A minibinder at the surface of a Uma2 family endonuclease

The binder covers a mixed surface on a Uma2 family endonuclease from Nocardioidaceae, where a helix and neighbouring strands and loops present hydrophobic side chains among charged ones.

Target sequence: METMTLSRADVIVREGPYTRAERDALPDDGRRHELLDGVLVMSPAPSIRHQRIVFRLAVTLDAAAPKTHIVLVAPTDVTLGPTTVLEPDVLVGRRTDFTEIDLPTAPLLAVEVLSPSTRLFDLGRKKELLAEAGCPSYWTIDPTRPELTVWQLTDGQYVAAEVVGPDDTWTATAPYPVTITPRDLLDD

Starting binder, 64 residues: MTEEERAEDKKQAYRILMVLQGKIGDDEPDDMAEVLRIYEAVDDGDETALDQARDLYARYKARH

Folding the sequences together gives this model.
């Protein structure tokens, strides 16, 4: 039984298995609907602080992006199989890989801004699914520190190649050169 | 246990823990604390983590 007492956590999980078509048929409830290998995860609307971080990161990535690359924010479907559809907070993909409605392959970069209700999904099964799909770079941002962890795909597994502290300035090489200072993503 | 078996166990443990996290309410803090502890056990490579997740799930279902 789905627990409707999750108001503080505010995440709904349905064991399934669900397909993309079944997810798409669900009514619009204002939540983000992701499929993690058949498990439906319905996440609450993010906080304003979360959205500001997503926006500031997306602007930074887009400003540095080559013309062959697209930077998008959720909701944007990354369709990795009939039972796996992810919607990263920010993603980067090659322009030629997108259809009109989705990215049907692993992005070059996926980014999740961690929240208490979704943190374990982002560091657990979702990270594994991105690795299985071959996403070369996965970033998680802990907004409370703030801190950026760069997960780099190596031999089919993510390793934490960088941990960028609040006031550290770091220049990525993947997906393309771009300089990040985590504190700059915060709104005063 | 083979590396492949460990990877499959980890996948199954995370699946159970995701489902439990979605079902457990704020009025069940002991169950949520155990979910978090089992997540840590999975991350630490504890080969009993899947059994722990299954046991918690069975106990939760028995109460609900």
């Amino acid at each position: 039984m789905e627990t409707m007492t999750l108001s503080r956590a505010d995440v709904i999980v349905r064991e399934g298995p669900y397909t993309r078509a079944e997810r798409d048929a669900l009514p619009d409830d204002g939540r983000r609907h992701e499929l993690l290998d058949g498990v439906l995860v319905m996440s609450p609307a993010p906080s304003i602080r979360h959205q500001r971080i997503v926006f500031r990161l997306a602007v930074t990535l887009d400003a540095a992006a080559p013309k062959t690359h697209i930077v998008l924010v959720a909701p944007t479907d990354v369709t990795l199989g009939p039972t796996t559809v992810l919607e990263p907070d920010v993603l980067v993909g090659r322009r030629t890989d997108f259809t009109e409605i989705d990215l049907p392959t692993a992005p070059l970069l996926a980014v999740e801004v961690l929240s208490p209700s979704t943190r374990l999904f982002d560091l657990g099964r979702k990270k594994e699914l991105l690795a299985e799909a071959g996403c070369p770079s996965y970033w998680t941002i802990d907004p409370t520190r703030p801190e950026l962890t760069v997960w780099q795909l190596t031999d089919g597994q993510y390793v934490a190649a960088e941990v960028v502290g609040p006031d550290d300035t770091w220049t990525a090489t993947a997906p393309y050169p771009v300089t990040i200072t985590p504190r700059d993503l915060l709104d005063d | 246990m083979t590396e492949e078996e460990r990877a499959e166990d980890k996948k199954q443990a995370y699946r159970i823990l995701m489902v439990l996290q979605g079902k457990i309410g704020d009025d069940e803090p002991d169950d949520m604390a155990e979910v978090l502890r089992i997540y840590e056990a999975v991350d630490d490579g504890d080969e009993t983590a899947l059994d722990q997740a299954r046991d918690l799930y069975a106990r939760y279902k028995a109460r609900h």

Every structure and outcome here is computed rather than measured. At the start, the binder's first helix supplies most of the contacts, while its second reaches target Leu120. Each candidate is made from the current lead, the best design so far, and compared with it. Edited residues always belong to the binder, and the target's residues are marked as such.

1. Problem: After Lys10 to Asn and Tyr57 to Ser, does binding go down? Solution: No, predicted binding stays about level. Lys10, in the first helix, rests against target Glu128, and Tyr57, in the third, grazes target Glu15. Neither shorter replacement keeps a steady contact. The binder also shifts, parting its Lys11 from target Arg125 and its Gln21 from the backbone of target Ser117. These contacts seem dispensable here, and the start remains the current lead.

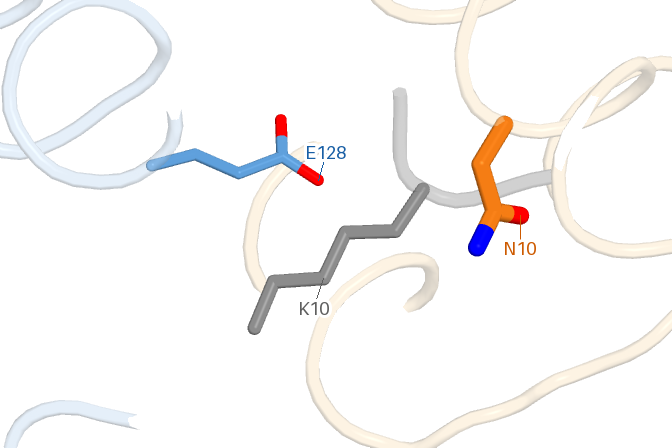
Lys10 to Asn beside target Glu128, with the old side chain in gray, the new in orange and the target's residues in blue. The close-ups each come from a single predicted structure, whose polar contacts are dashed; only those that persist from model to model count as bonds in the text.

2. Problem: Is a candidate with Lys10 to His and Met18 to Thr worth synthesizing for tighter binding? Solution: No, it is predicted to bind worse. Met18, in the first helix, lies against target Leu36, Val39, Phe121 and Arg125. The candidate cannot be placed reliably, so its contacts are unknown. Since position 10 tolerates Asn, suspicion falls on Thr18, plausibly too short and polar for this largely hydrophobic patch.

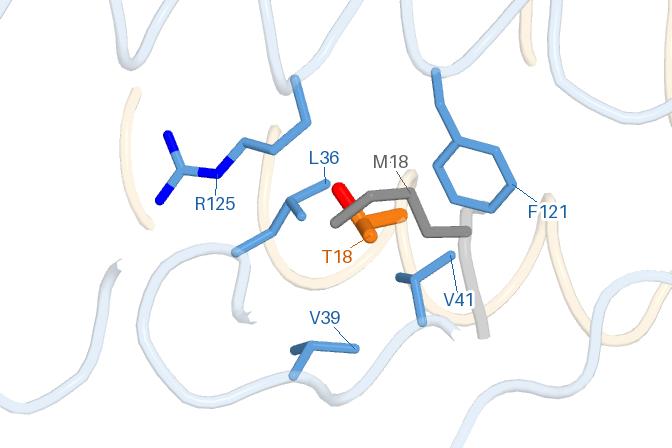
Met18 to Thr among target Leu36, Val39, Phe121 and Arg125.

3. Problem: How do Tyr39 to Asn and Asp43 to Asn alter recognition of the target? Solution: Predicted recognition improves greatly. In the second helix, Tyr39 simply leans on target Leu120, whereas Asn39 also hydrogen bonds to its backbone. Asp43 has no steady partner, but Asn43 bonds to the backbone of target Leu123. An amide can donate a hydrogen bond where a carboxylate cannot, which may help, although the binder also shifts and neither edit is tested alone. Both pass into the current lead.

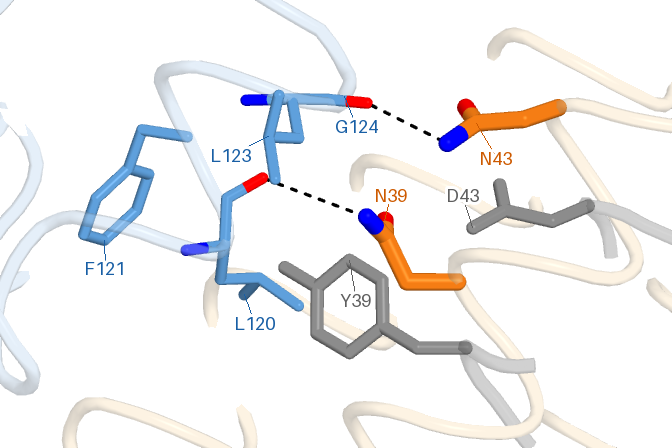
Tyr39 to Asn and Asp43 to Asn beside target Leu120, Phe121, Leu123 and Gly124.

4. Problem: Is binding better after Gln21 to Tyr and Asp26 to Glu, or not? Solution: Better, by prediction. Tyr21, in the first helix, keeps glutamine's contacts with target Leu120, Phe121 and the Ser117 backbone, adds a hydrogen bond to the target's Pro116 backbone, and engages target Arg8. In the loop, Asp26 sits near the like charge of target Asp10, while Glu26 only brushes target Ala9. Broader packing and reduced repulsion may both contribute, and both edits are carried forward.

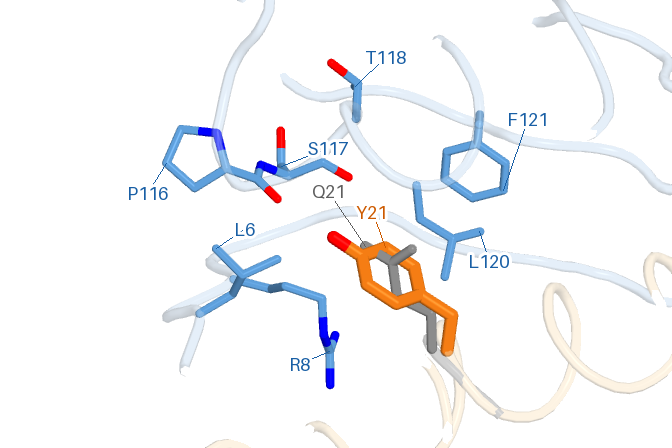
Gln21 to Tyr among target Arg8, Pro116, Ser117, Leu120 and Phe121.

5. Problem: With Tyr14 to Trp and Asn39 to Trp, would the binder lose grip? Solution: Yes, its modelled grip loosens sharply. Trp14, in the first helix, still covers target Gly124 and Arg125 and adds packing and a hydrogen bond with target Glu128. Trp39 retains asparagine's contacts with target Leu120. The contacts do not explain the loss, though the bulky rings may be hard to accommodate.

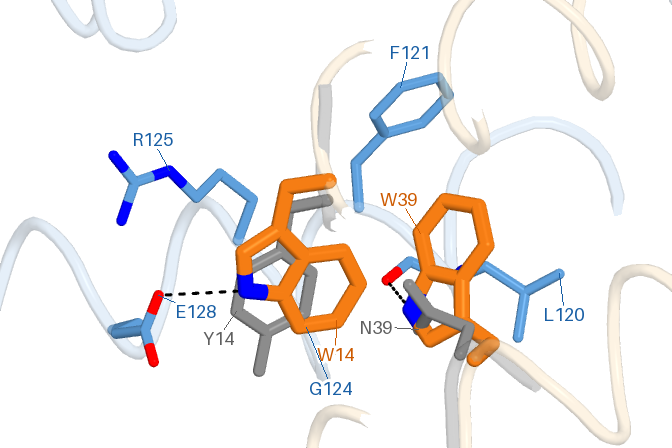
Tyr14 to Trp and Asn39 to Trp beside target Leu120, Gly124, Arg125 and Glu128.

6. Problem: Do Lys11 to Met and Met18 to Gln bring a gain or a loss of affinity against the current lead? Solution: A large predicted loss. In the current lead, Lys11 lies against target Asp37 and Arg125, and Met18 occupies the hydrophobic patch. No dependable binding arrangement emerges for the candidate. Removing a positive charge beside an aspartate could hurt, as could pressing a polar amide against nonpolar side chains.

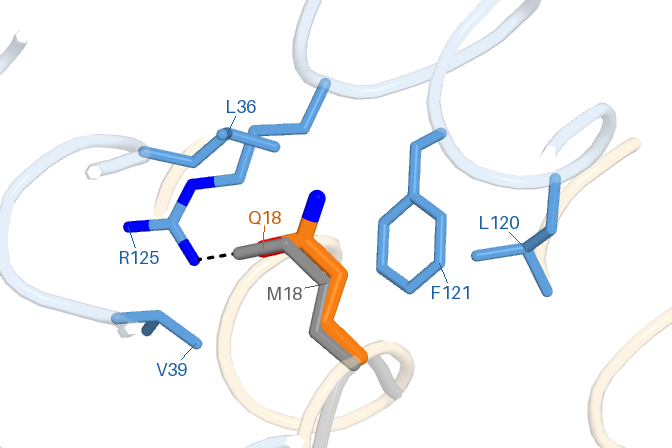
Met18 to Gln among target Leu36, Val39, Phe121 and Arg125.

7. Problem: After Ile24 to Trp and Glu26 to Trp, does binding go down? Solution: Yes, predicted binding falls. In the binder's loop, Trp24 gives up isoleucine's faint contact with target Arg8, and Trp26 settles on target Pro116 instead of skimming target Ala9. The binder's Tyr21 loses its hydrogen bond to target Ser117. Large rings may suit this loop poorly, but the cause is uncertain.

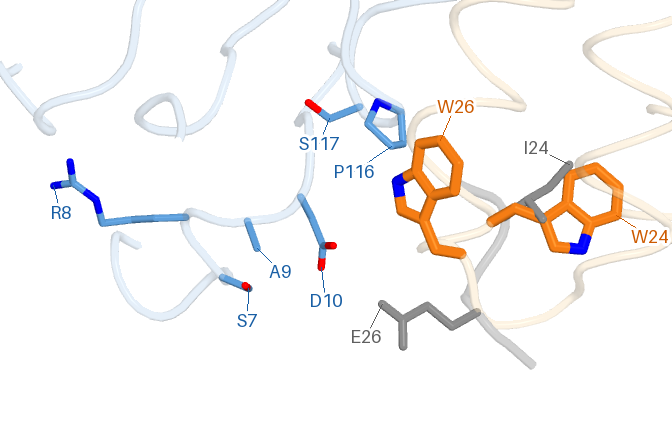
Ile24 to Trp and Glu26 to Trp near target Arg8, Ala9, Pro116 and Ser117.

8. Problem: If the goal is tighter binding, are Tyr21 to Glu and His64 to Arg worth making? Solution: No, binding is expected to be weaker. Glu21 still touches target Leu120 and Phe121, but lacks tyrosine's links to target Arg8, Pro116 and Ser117. Position 64, at the chain's end, has no steady contact either way. Glu21 is thus the likelier cause, perhaps because it offers neither a ring nor a side-chain hydrogen bond donor.

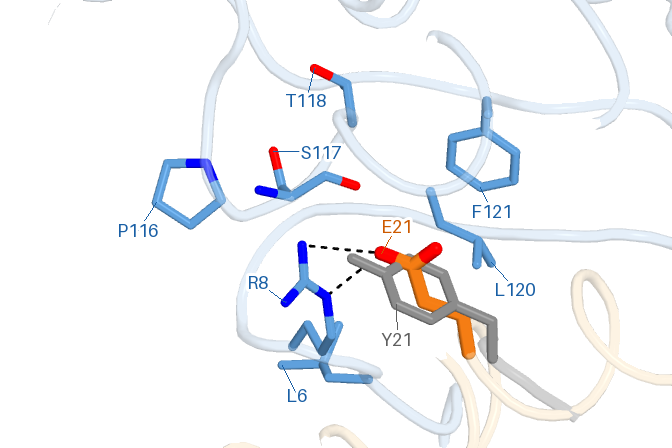
Tyr21 to Glu among target Arg8, Pro116, Ser117, Leu120 and Phe121.

9. Problem: What do Gly22 to Ser and Met32 to Tyr do to recognition? Solution: Predicted recognition is essentially unchanged. Gly22, in the first helix, hardly reaches target Arg8 and Val13, while Ser22 sits against target Val11 and Val13. Tyr32, in the second, meets target Arg8 as methionine does. Elsewhere, the binder's Lys11 gains a salt bridge with target Asp37, its Met18 leaves target Leu36, and its Tyr21 loses the bond to target Ser117. These changes may cancel, and neither edit is kept.

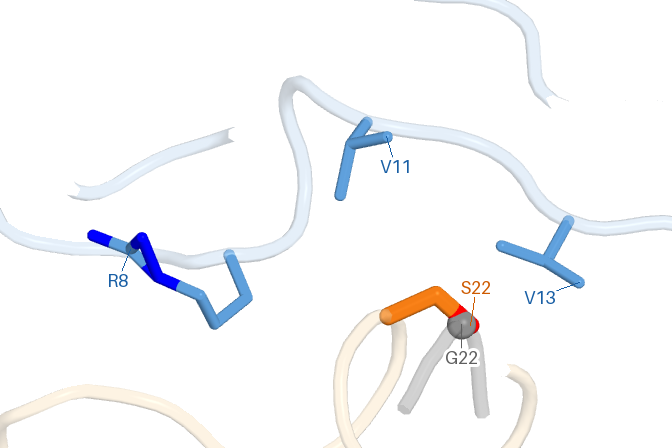
Gly22 to Ser beside target Arg8, Val11 and Val13.

10. Problem: Is binding better after Tyr21 to Val and Asn39 to Val, or not? Solution: It is predicted to be far worse. Val21 still touches target Leu120 and Phe121, and Val39 touches target Leu120, but the hydrogen bonds at both positions vanish, along with tyrosine's reach to target Arg8. Small hydrophobic side chains apparently cannot stand in for this pair.

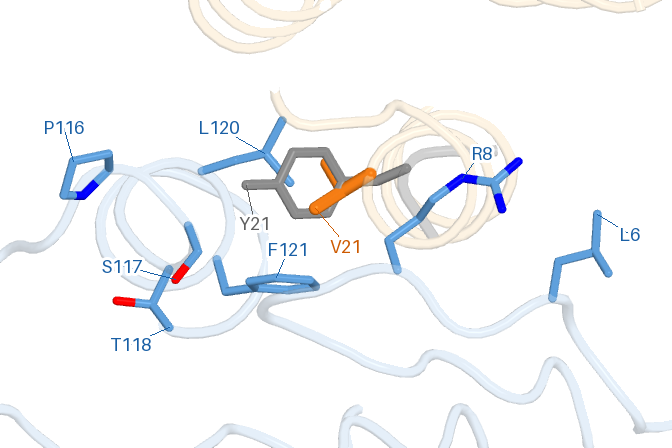
Tyr21 to Val among target Arg8, Pro116, Ser117, Leu120 and Phe121.

11. Problem: Would a candidate with Pro29 to Leu and Asn43 to Tyr lose grip? Solution: No, its computed grip stays about the same. Position 29, in the second helix, has no steady partner before or after. Tyr43 trades the backbone bond at target Leu123 for packing against target Lys127 and Glu128, which may compensate. The binder's Tyr14 gains a hydrogen bond to target Glu128 as its Tyr21 loses that to target Ser117. The current lead stands.

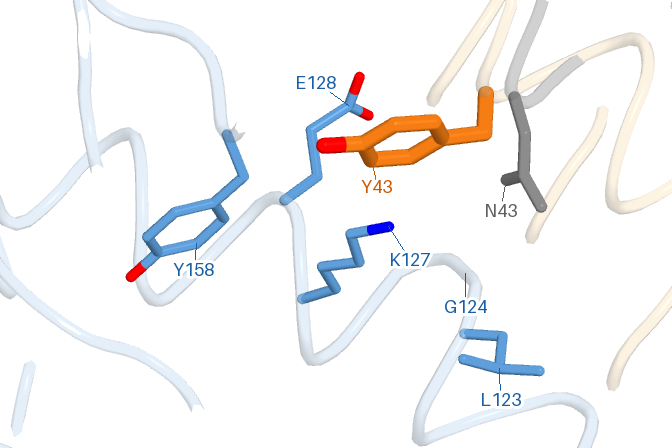
Asn43 to Tyr beside target Leu123, Lys127 and Glu128.

12. Problem: With Val19 to Lys and Ile24 to Tyr, does the binder gain or lose affinity? Solution: It loses predicted affinity. Lys19, in the first helix, keeps valine's contact with target Glu15 and adds a salt bridge, while Tyr24 makes a backbone hydrogen bond to target Arg8. However, the binder's Lys11, Met18 and Tyr21 lose interactions with target Asp37, Leu36 and Ser117, respectively. Similar losses are tolerated in candidate 9, so the contacts leave this decline unexplained.

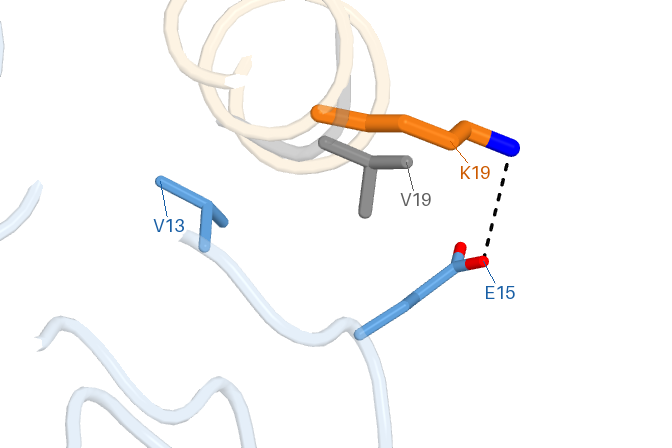
Val19 to Lys beside target Val13 and Glu15.

13. Problem: Does binding go down after Glu26 to Ser and Pro29 to Tyr? Solution: No, it stays roughly level in the prediction. Ser26 grazes target Ser7 and Arg8 instead of target Ala9, and Tyr29, like proline, finds no lasting contact. Both positions lie at or beyond the rim of the interface, which may explain the tolerance. Neither edit is retained.

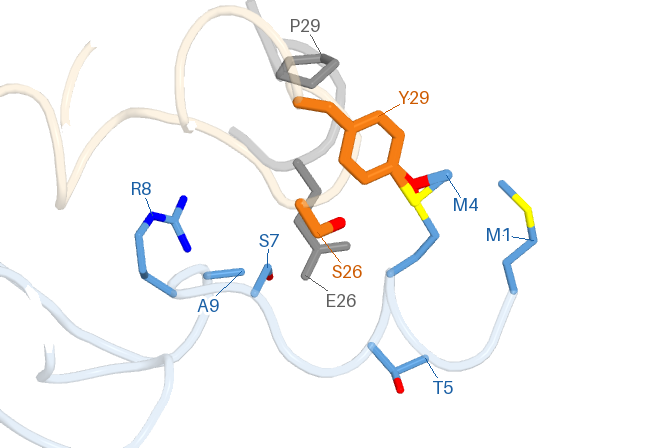
Glu26 to Ser and Pro29 to Tyr, shown with target Ser7, Arg8 and Ala9.

14. Problem: Is a candidate with Tyr14 to Pro and Tyr21 to Met worth synthesizing for tighter binding? Solution: No, it is expected to bind far worse. It has no trustworthy placement on the target, so only the old contacts offer clues. Proline removes the ring covering target Gly124 and Arg125 and may distort the first helix, while Met21 lacks tyrosine's hydrogen-bonding hydroxyl. Either edit could be responsible.

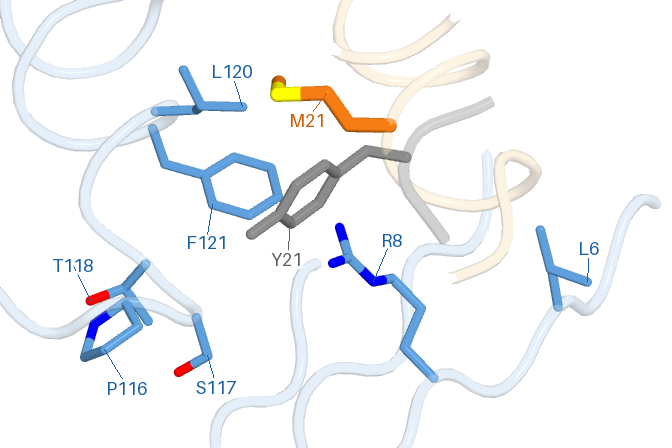
Tyr21 to Met among target Arg8, Pro116, Ser117, Leu120 and Phe121.

15. Problem: How do Lys10 to Arg and Arg15 to Ile change recognition? Solution: Modelled recognition improves. Arg10 preserves the salt bridge that lysine makes with target Glu128 in the current lead and adds packing there. Ile15, also in the first helix, gives up a salt bridge with target Glu15 but lies against target Asp37 as well as target Val39. The added packing plausibly outweighs the lost charge pair. Both edits join the current lead.

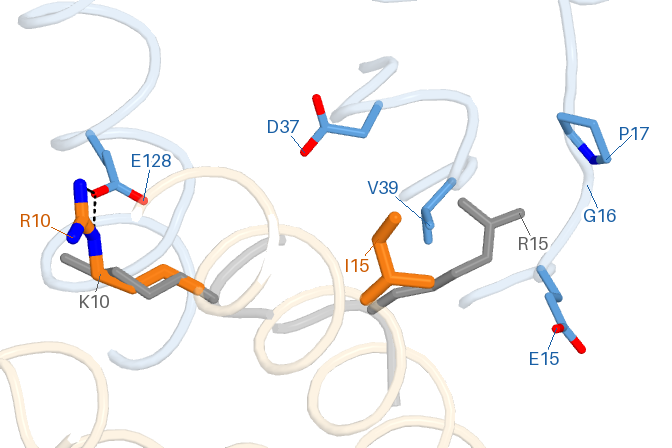
Lys10 to Arg and Arg15 to Ile beside target Glu15, Asp37, Val39 and Glu128.

16. Problem: After Met18 to Arg and Asn43 to Gly, is binding better or not? Solution: Not better; predicted binding is much worse. Arg18 forms a salt bridge with target Glu15, but of methionine's partners it keeps only target Phe121. Gly43 loses the bond to target Leu123, and the binder shifts. Since that bond is expendable in candidate 11, a charge at the hydrophobic patch is the stronger suspect, though glycine may also weaken the second helix.

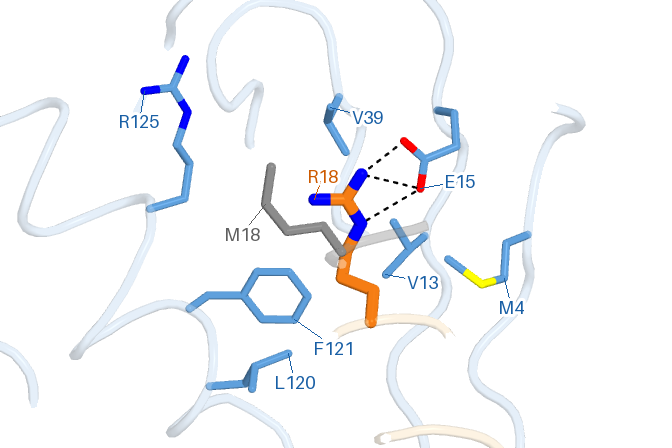
Met18 to Arg among target Glu15, Val39, Phe121 and Arg125.

17. Problem: With Glu26 to Asp and Asn39 to Leu, would the binder lose grip? Solution: Yes, its predicted grip loosens. Asp26 exchanges a glancing contact with target Arg8 for a hydrogen bond to target Ser7. Leu39 rests on target Leu120, as does Asn39, which shows no backbone bond in the current lead. The cost may be indirect, since the binder's Tyr21 leaves target Ser117 for target Arg8, and the binder's own Leu36 loses contact with target Leu120.

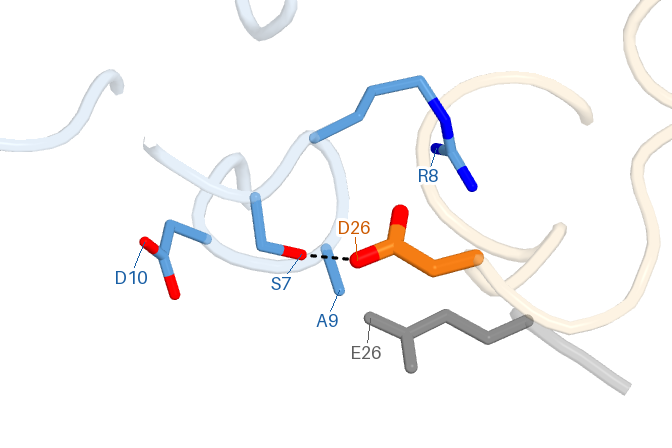
Glu26 to Asp beside target Ser7, Arg8, Ala9 and Asp10.

The best design overall is candidate 15, which has a confidently modelled interface and is predicted to bind far better than the start. It carries Lys10 to Arg, Arg15 to Ile, Gln21 to Tyr, Asp26 to Glu, Tyr39 to Asn and Asp43 to Asn.

Final sequence: MTEEERAEDRKQAYIILMVLYGKIGEDEPDDMAEVLRINEAVNDGDETALDQARDLYARYKARH

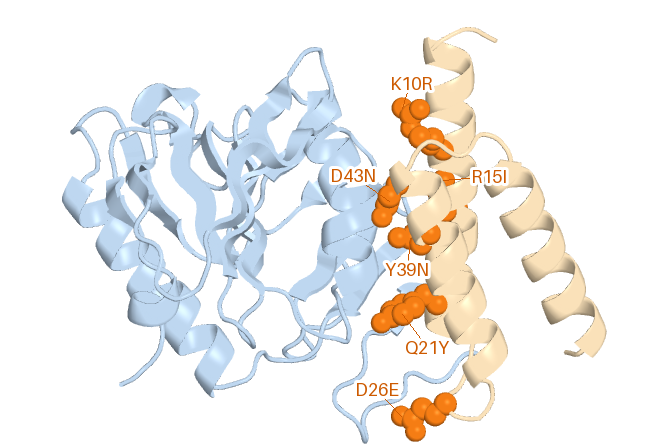
The final complex, with the target in pale blue, the binder in pale orange and side chains that differ from the start as orange spheres.

What, then, does this target want? Because the edits come in pairs, each position's role is an inference. On the binder's first helix, the predictions favor flexible, hydrophobic Met18 against target Leu36, Val39 and Phe121. They favor Tyr14 over target Gly124 and Arg125, and Tyr21, which combines ring packing with hydrogen bonds to the backbone of target Pro116 and Ser117. Positively charged Arg10 at target Glu128 and nonpolar Ile15 at target Val39 are favored together. On the second helix, a small amide is preferred at 39, beside target Leu120, while 43 accepts Asn or Tyr.

The predictions disfavor candidates with polar or charged residues at binder position 18, Pro or Trp at 14, Glu, Val or Met at 21, hydrophobic or aromatic residues at 39, and large rings at 24. An extra salt bridge or hydrogen bond does not by itself promise better predicted binding.